The target is a flavodoxin-like domain-containing protein from Bacillota.

Target sequence: MNVGLIVYSYTGNTLSVAEKIGAALQQKGHTVTLERITAADPNPNNRAPVTLTNAPDPQPYDQLILAAPVNGFSLAMVMQAYLKSRPQLAGKPVSLFVTHAFPKAWLGGNQTIRQFKSSVEANGATVRQTGVINWMNRKREAEITALAEQFSSL

Starting minibinder sequence: SLLKKELNNIVKTAKSEEEFAKKLIIVYKAFKGKHLDEYDELKVKKGKVSKKEQEKNDKRIKELENIIADASELFEKAEEEWKKLQ

Computed backbone of the complex, before any changes:
Amino acid sequence: MNVGLIVYSYTGNTLSVAEKIGAALQQKGHTVTLERITAADPNPNNRAPVTLTNAPDPQPYDQLILAAPVNGFSLAMVMQAYLKSRPQLAGKPVSLFVTHAFPKAWLGGNQTIRQFKSSVEANGATVRQTGVINWMNRKREAEITALAEQFSSL
Amino acid sequence: SLLKKELNNIVKTAKSEEEFAKKLIIVYKAFKGKHLDEYDELKVKKGKVSKKEQEKNDKRIKELENIIADASELFEKAEEEWKKLQ
């Protein structure tokens, strides 16, 4: 399959997870393209409106994986802006994950995944799989390995 | 630690799930402002500074990862302990 990974990453943490998923997909015989969403000021603490400088076109891909960090208690503003720009996701199967610094139990990960899923569905896509990586969990590498197996099992 | 003391006080004093969540969010925001923002700043500088500065930053990043991982465990334990008291 021709799989698109469309990633927003500020610190590189989310990108590194997406790269491991991409490698797992390639190992299983898929064609994988990783594309970056970028903004003029990517700082997550900047409250000004987001201006995208690269907004990848999802149309060429058979399946999509979208990824972004949690910023505070919600989906990163750059990914929100991308999804508001109405990328051509209609009729596409989409998997999505977020990276989060803190445990999901008291905030963030599950709520952000629901927010992310709703925004993707609002663009007409079907959400297949979701995941949360707790980046600061000492078991992070095991979480990433499991996610890569989950997301590469198309 | 000061974080552990703050969390223990919330566990002992919060009388509802709403109060517990609100107090936990306040403590988390202060922790983010002190530690998570520094971590992010150092990570985005990777490869953009002198070798000497990068070595110093890498050491600090590792320290911050441990501080943040320890705090994450304390937040999880506080939630578990509060639920047991209800």

All structures and binding effects described here are predicted by computation, and none has been measured experimentally.

What does lysine in place of the binder's Leu36 do? Predicted affinity is essentially unchanged. Leucine lies against the target's Ala101 and Phe102, while lysine keeps Ala101 and trades Phe102 for Met136. Its long carbon chain can probably stand in for leucine. The starting design remains the incumbent, the best so far and the base for the next mutant.

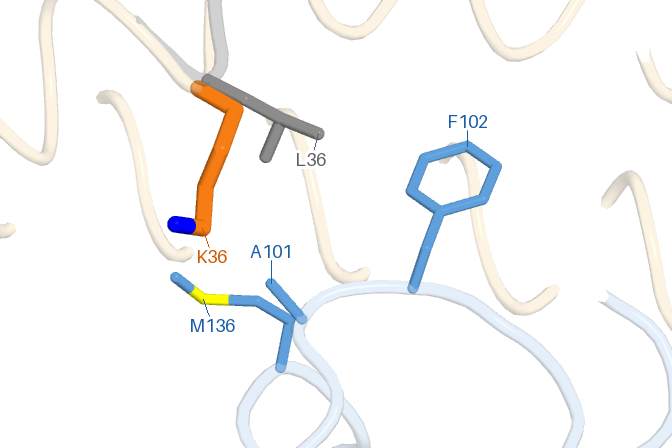
Lysine in place of Leu36 near the target's Ala101, Phe102 and Met136, with the old side chain gray, the new one orange and target residues blue. Only one of the repeated predictions is pictured each time, with dashes for its possible hydrogen bonds; only those that persist from model to model count as bonds in the text.

How does tryptophan in place of the binder's Tyr39 fare? The mutant is predicted to bind worse and is set aside. Tyrosine hydrogen-bonds to the target's Trp135 and rests on Met136. The mutant cannot be placed reliably, but tryptophan is larger and lacks the hydroxyl, so it may fit this site poorly.

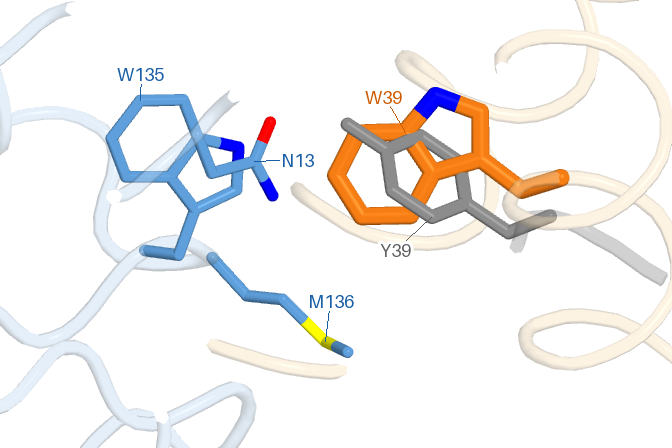
Tryptophan in place of Tyr39, with the target's Asn13, Trp135 and Met136.

What if the binder takes arginine in place of Leu24 and tryptophan in place of Val44? The modelled interaction gets weaker, and neither is kept. Leucine touches the target's Trp106, and valine sits against Tyr10 and Thr11. Added charge or added bulk could disturb these nonpolar contacts, but the mutant's position on the target is too uncertain to tell.

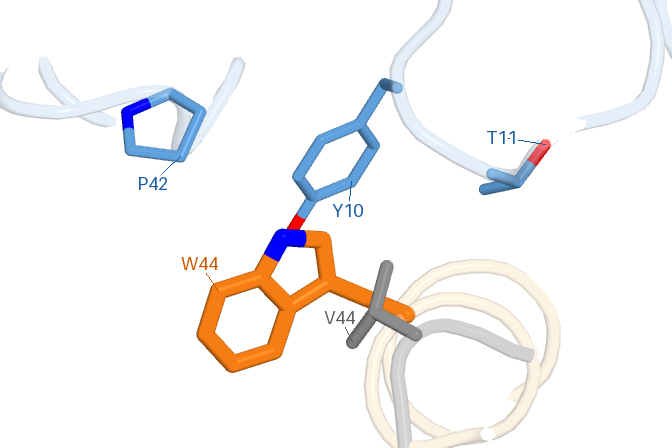
Tryptophan in place of Val44, with the target's Tyr10, Thr11 and Pro42.

What follows from valine in place of Ile68 and methionine in place of Ser72, both on the binder's third helix? Predicted affinity increases, and this mutant becomes the incumbent. Valine keeps isoleucine's contact with the target's Met136. Serine only grazes the target, whereas methionine settles against its Phe102 and Met136, plausibly filling a hydrophobic gap. The binder's Glu65 also gains a salt bridge to the target's Arg140, while Glu76 leaves the target's Pro103. Neither substitution can be credited alone.

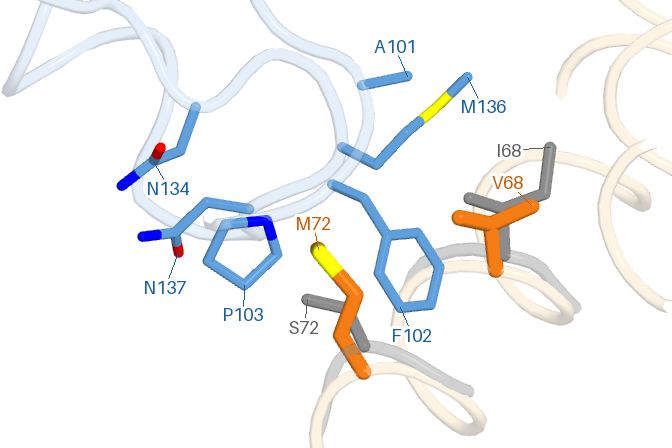
Methionine in place of Ser72 and valine in place of Ile68, near the target's Phe102, Pro103, Asn134 and Met136.

What happens with isoleucine in place of the binder's Met72? It is predicted to destabilize the complex, so methionine stays. Isoleucine still meets the target's Phe102 and Met136 and adds Pro103, and the binder's Tyr39 gains a hydrogen bond to the target's Asn13. These contacts do not explain the loss, though a flexible, unbranched chain may fit the space better.

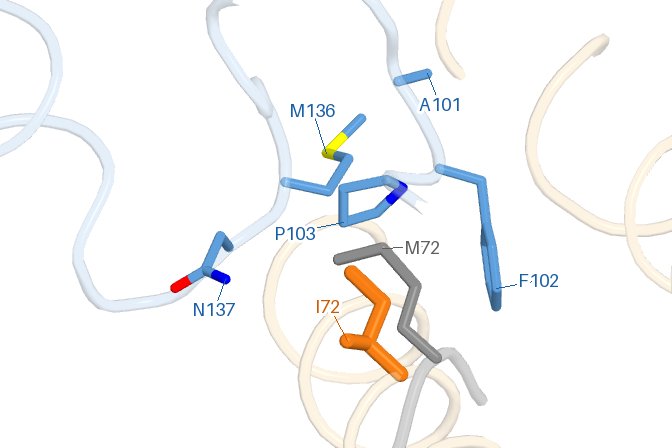
Isoleucine in place of Met72, with the target's Phe102, Pro103 and Met136.

How does the binder respond to phenylalanine in place of Ala21 and proline in place of Phe75? It is predicted to bind much worse, and both are dropped. Ala21 has no lasting contact, but Phe75 lies against the target's Phe102 and Trp106. No dependable model of the new complex emerges. Proline removes an aromatic ring and tends to break helices, making it a likely but unproven cause.

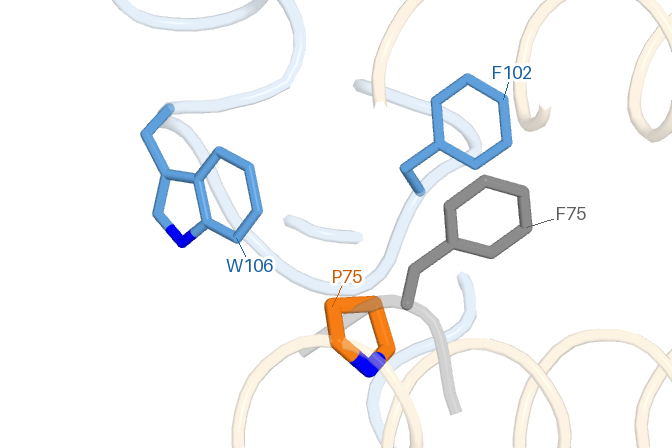
Proline in place of Phe75, with the target's Phe102 and Trp106.

And phenylalanine in place of the binder's Ala71, with isoleucine in place of Phe75? Predicted affinity decreases sharply, leaving the incumbent as it is. The binding arrangement is again uncertain. Isoleucine may not span the target's Phe102 and Trp106 as the ring does, and a large residue at 71, where alanine makes no regular contact, could crowd its neighbours.

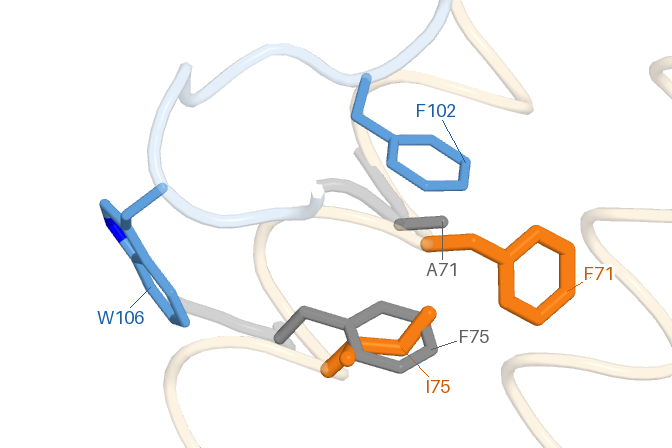
Isoleucine in place of Phe75 and phenylalanine in place of Ala71, with the target's Phe102 and Trp106.

What is the effect of isoleucine in place of the binder's Glu79? The modelled interaction gets much weaker, and glutamate is retained. Glutamate only brushes the target's Trp106. Isoleucine packs against that ring, as the binder's Phe20 and Ala21 now do, but Phe75 loses it. The new packing may come at the expense of a more useful arrangement, and the lost negative charge could matter too.

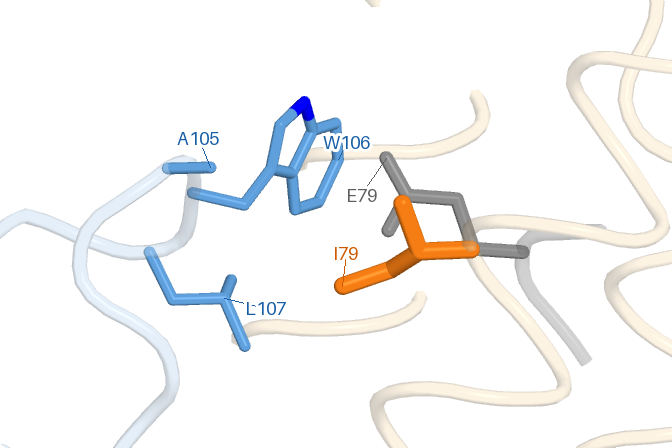
Isoleucine in place of Glu79, with the target's Ala105, Trp106 and Leu107.

What about aspartate in place of the binder's Glu76? This substitution is predicted to stabilize the complex and is carried forward. Glutamate has no steady partner here, while aspartate forms a salt bridge with the target's Lys104. The charge is the same, so the gain probably comes from a shorter side chain holding it in a better position.

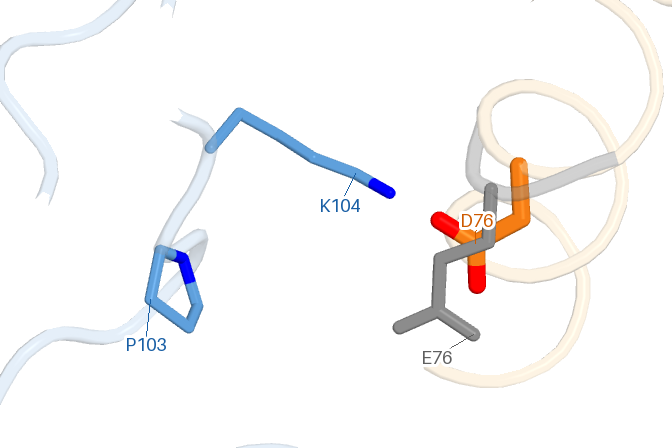
Aspartate in place of Glu76, with the target's Pro103 and Lys104.

What comes of giving the binder tryptophan in place of Tyr39 and serine in place of Asp76? Predicted affinity falls steeply, and the incumbent stands. The mutant has no trustworthy placement. Serine cannot form aspartate's salt bridge to the target's Lys104, which plausibly compounds the cost of replacing the tyrosine that hydrogen-bonds to the target's Trp135.

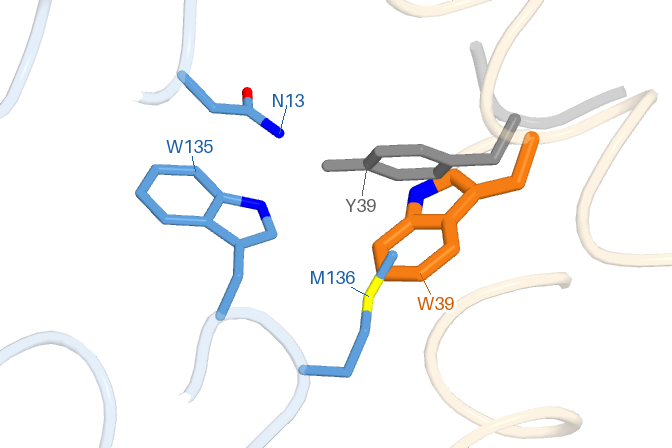
Tryptophan in place of Tyr39, with the mutant laid onto the earlier design's pose, beside the target's Asn13, Trp135 and Met136.

How do tryptophan in place of Ile25 and phenylalanine in place of Glu79 affect the binder? The mutant is predicted to bind far worse and is discarded. Isoleucine touches the target's Phe73 and Trp106, while tryptophan meets Gly72, Phe73 and Phe102. In this incumbent Glu79 pairs with the target's Lys104, and phenylalanine exchanges that salt bridge for packing on Trp106. The binder's Tyr28 also loses the target's Trp106 and Leu107, suggesting that the added rings displace existing packing.

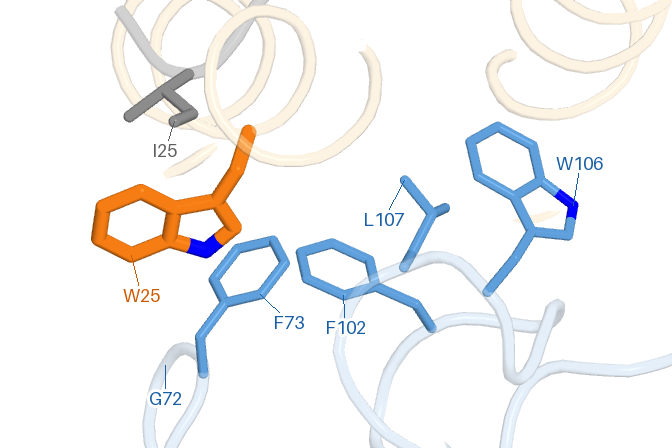
Tryptophan in place of Ile25, with the target's Gly72, Phe73, Phe102 and Trp106.

What does serine in place of the binder's Val68 bring? The modelled interaction gets stronger, making this the new incumbent. Serine touches the target's Phe102 and Met136, just as valine does. The differences lie nearby: the binder's Leu36 and Ala71 gain the target's Phe102, and Met72 reaches the target's Asn134. A smaller side chain may let the surrounding surfaces come closer.

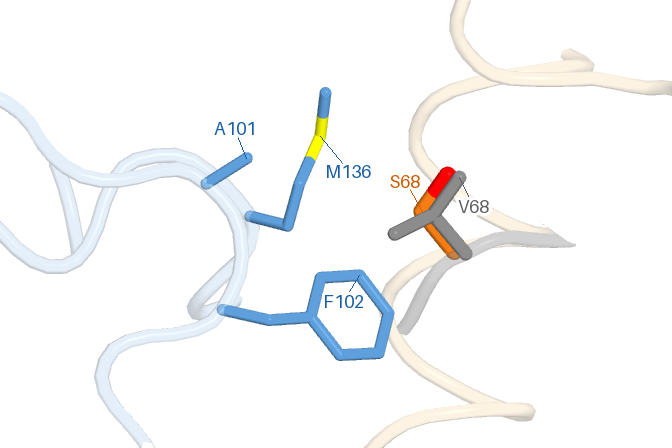
Serine in place of Val68, with the target's Ala101, Phe102 and Met136.

What happens when the binder has lysine in place of Val44 and phenylalanine in place of Ser68? The pair is predicted to destabilize the complex greatly and is not adopted. Lysine keeps the target's Tyr10 but loses Thr11, and phenylalanine keeps Met136 but loses Phe102. The binder's Ile25, Leu36 and Tyr39 also give up packing contacts. Bulk at 68 may prop the surfaces apart, though the lysine could contribute.

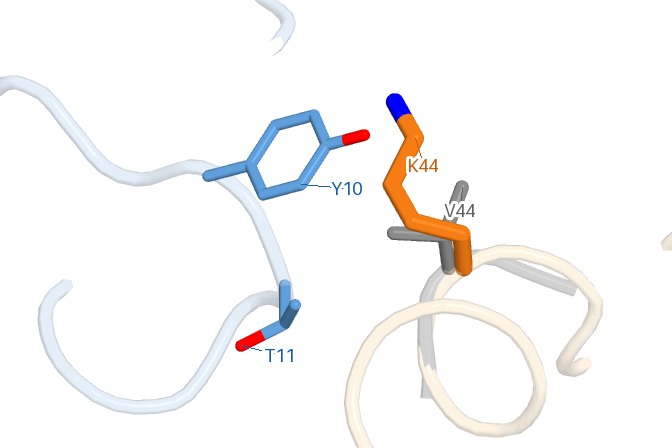
Lysine in place of Val44, with the target's Tyr10 and Thr11.

Does predicted affinity change with leucine in place of the binder's Tyr28 and tyrosine in place of Glu79? It decreases, so both original residues stay. Tyr28 covers the target's Phe102, Trp106 and Leu107, and leucine trades Trp106 for Phe73. Tyrosine at 79 packs against the target's Trp106 but lacks glutamate's hydrogen bond to it and salt bridge to Lys104. Either the smaller residue at 28 or the missing polar links could be responsible.

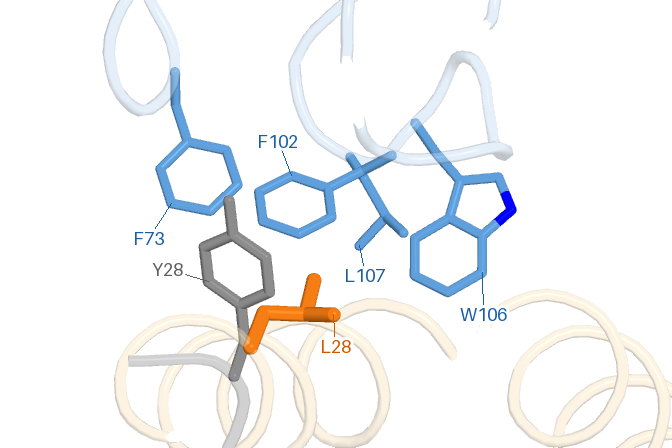
Leucine in place of Tyr28, with the target's Phe73, Phe102, Trp106 and Leu107.

How does the binder do with serine in place of Ile25 and isoleucine in place of Ser68? Its modelled interaction becomes far weaker, and the incumbent is kept. Serine at 25 hydrogen-bonds to the backbone of the target's Trp106 but gives up packing on that residue and Phe73. Isoleucine at 68 retains the target's Met136 and loses Phe102, as do the binder's Phe31, Leu36 and Ala71. The new bond apparently cannot offset so much lost packing.

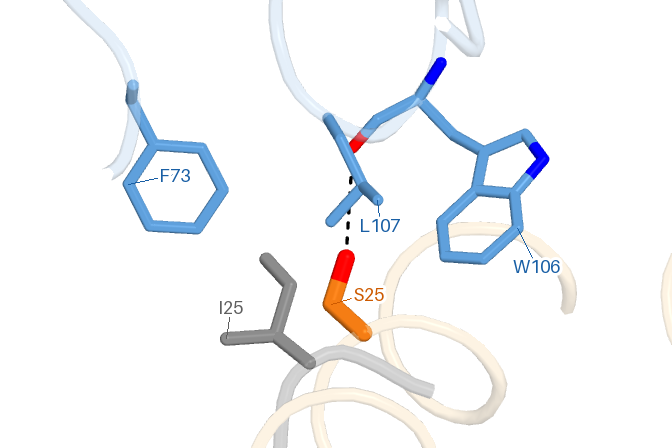
Serine in place of Ile25, with the target's Phe73, Trp106 and Leu107.

What does arginine in place of the binder's Leu24 do on its own? The mutant is predicted to bind worse, so leucine remains. Both residues lie against the target's Trp106, but with arginine the binder's Ile25 loses the target's Phe73, and Ser68 loses Phe102. A long, charged side chain may unsettle packing that compact leucine supports.

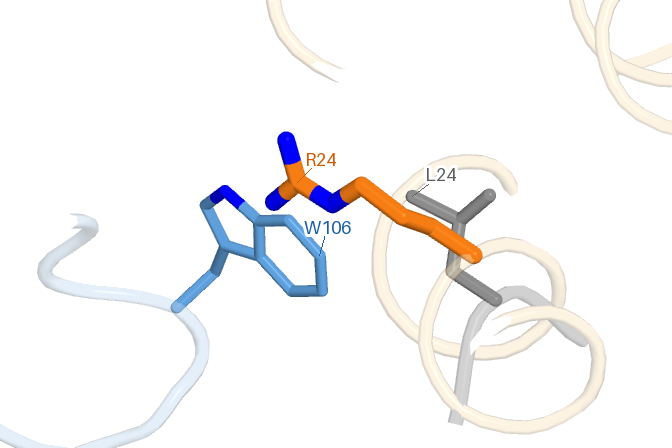
Arginine in place of Leu24, with the target's Trp106.

What results from lysine in place of Ala21 and asparagine in place of Glu73 in the binder? Predicted affinity stays about level, and the incumbent is unchanged. Lysine packs against the target's Trp106, which alanine hardly reaches, while asparagine gives up glutamate's salt bridge to the target's Arg138. A gain and a loss may cancel, or both may matter little.

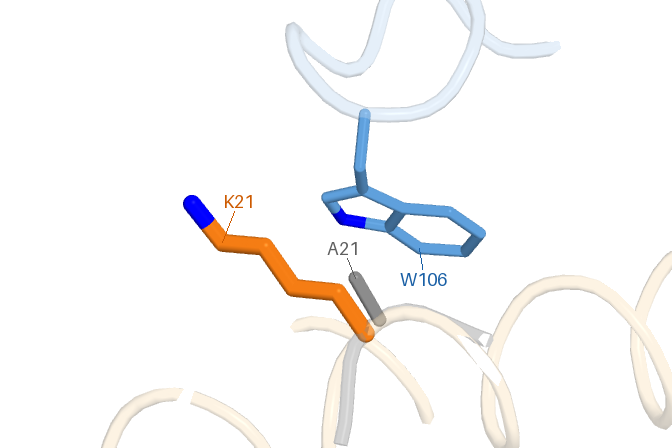
Lysine in place of Ala21, with the target's Trp106.

What about glutamine in place of the binder's Asp40, with valine in place of Ala69? The modelled interaction is about as strong as before, and neither is carried forward. Glutamine adds the target's Tyr10 to aspartate's contact with Thr11, and valine adds Met136 and Asn137 to alanine's contact with Arg138. However, the binder's Leu36 and Ser68 lose the target's Phe102, which may offset the additions.

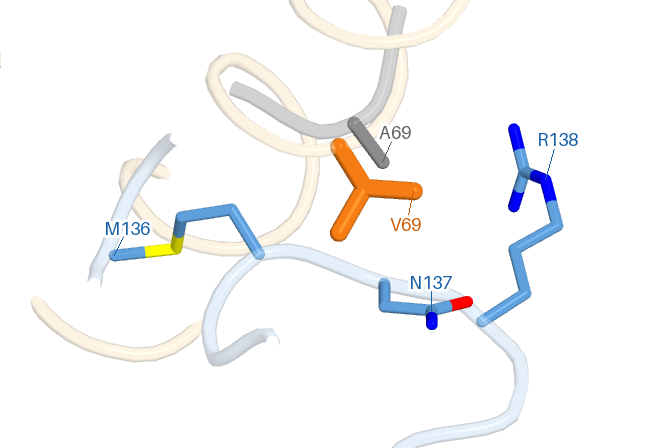
Valine in place of Ala69, with the target's Met136, Asn137 and Arg138.

How do aspartate in place of the binder's Glu65 and asparagine in place of Glu79 turn out? Predicted affinity decreases greatly, and both glutamates are kept. Aspartate preserves the salt bridge to the target's Arg140. Asparagine touches the target's Trp106 but loses the hydrogen bond to it and the salt bridge to Lys104, and the binder's Ile25 and Tyr28 also leave that tryptophan. Position 79 is the likelier cause, although this mutant does not isolate it.

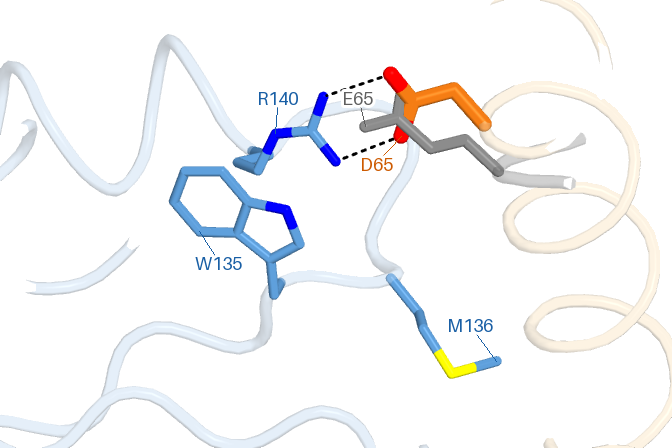
Aspartate in place of Glu65, with the target's Trp135, Met136 and Arg140.

The best design overall carries serine in place of Ile68, methionine in place of Ser72 and aspartate in place of Glu76. It is predicted to bind far better than the starting design, and its interface is modelled with confidence.

Final sequence: SLLKKELNNIVKTAKSEEEFAKKLIIVYKAFKGKHLDEYDELKVKKGKVSKKEQEKNDKRIKELENISADAMELFDKAEEEWKKLQ

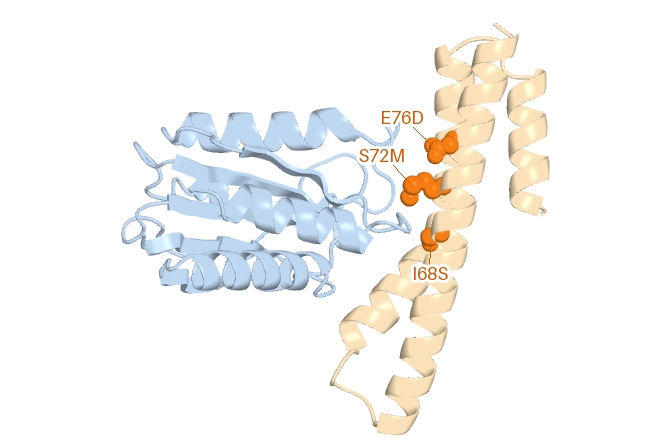
The final complex, with the target pale blue, the binder pale orange and the side chains that differ from the start as orange spheres.

The predictions favor a binder whose second and third helices fit closely around the target's Phe102, Trp106 and Met136, with Phe73 alongside. On the binder, that means aliphatic Leu24 and Ile25, aromatic Tyr28 and Phe75, flexible Met72 and a small residue such as serine at 68. The evidence for positions 25, 28 and 75 comes only from paired substitutions. Tyrosine is preferred to tryptophan at binder position 39, where it hydrogen-bonds to the target's Trp135, and Val44 covers the target's Tyr10 and Thr11.

Around this packing, the models favor acidic binder residues facing the target's positive charges: Asp76 and Glu79 at Lys104, Glu65 at Arg140, and Asp70 and Glu73 at Arg138. Glu73 appears less critical, while every mutant lacking Glu79 is predicted to bind worse. The predictions argue against neutral residues at 79, arginine at 24, isoleucine at 72 and, less certainly, bulk at 68 or proline within the helix. Added contacts seem to offer little when they disturb the packing around the target's Phe102 and Trp106.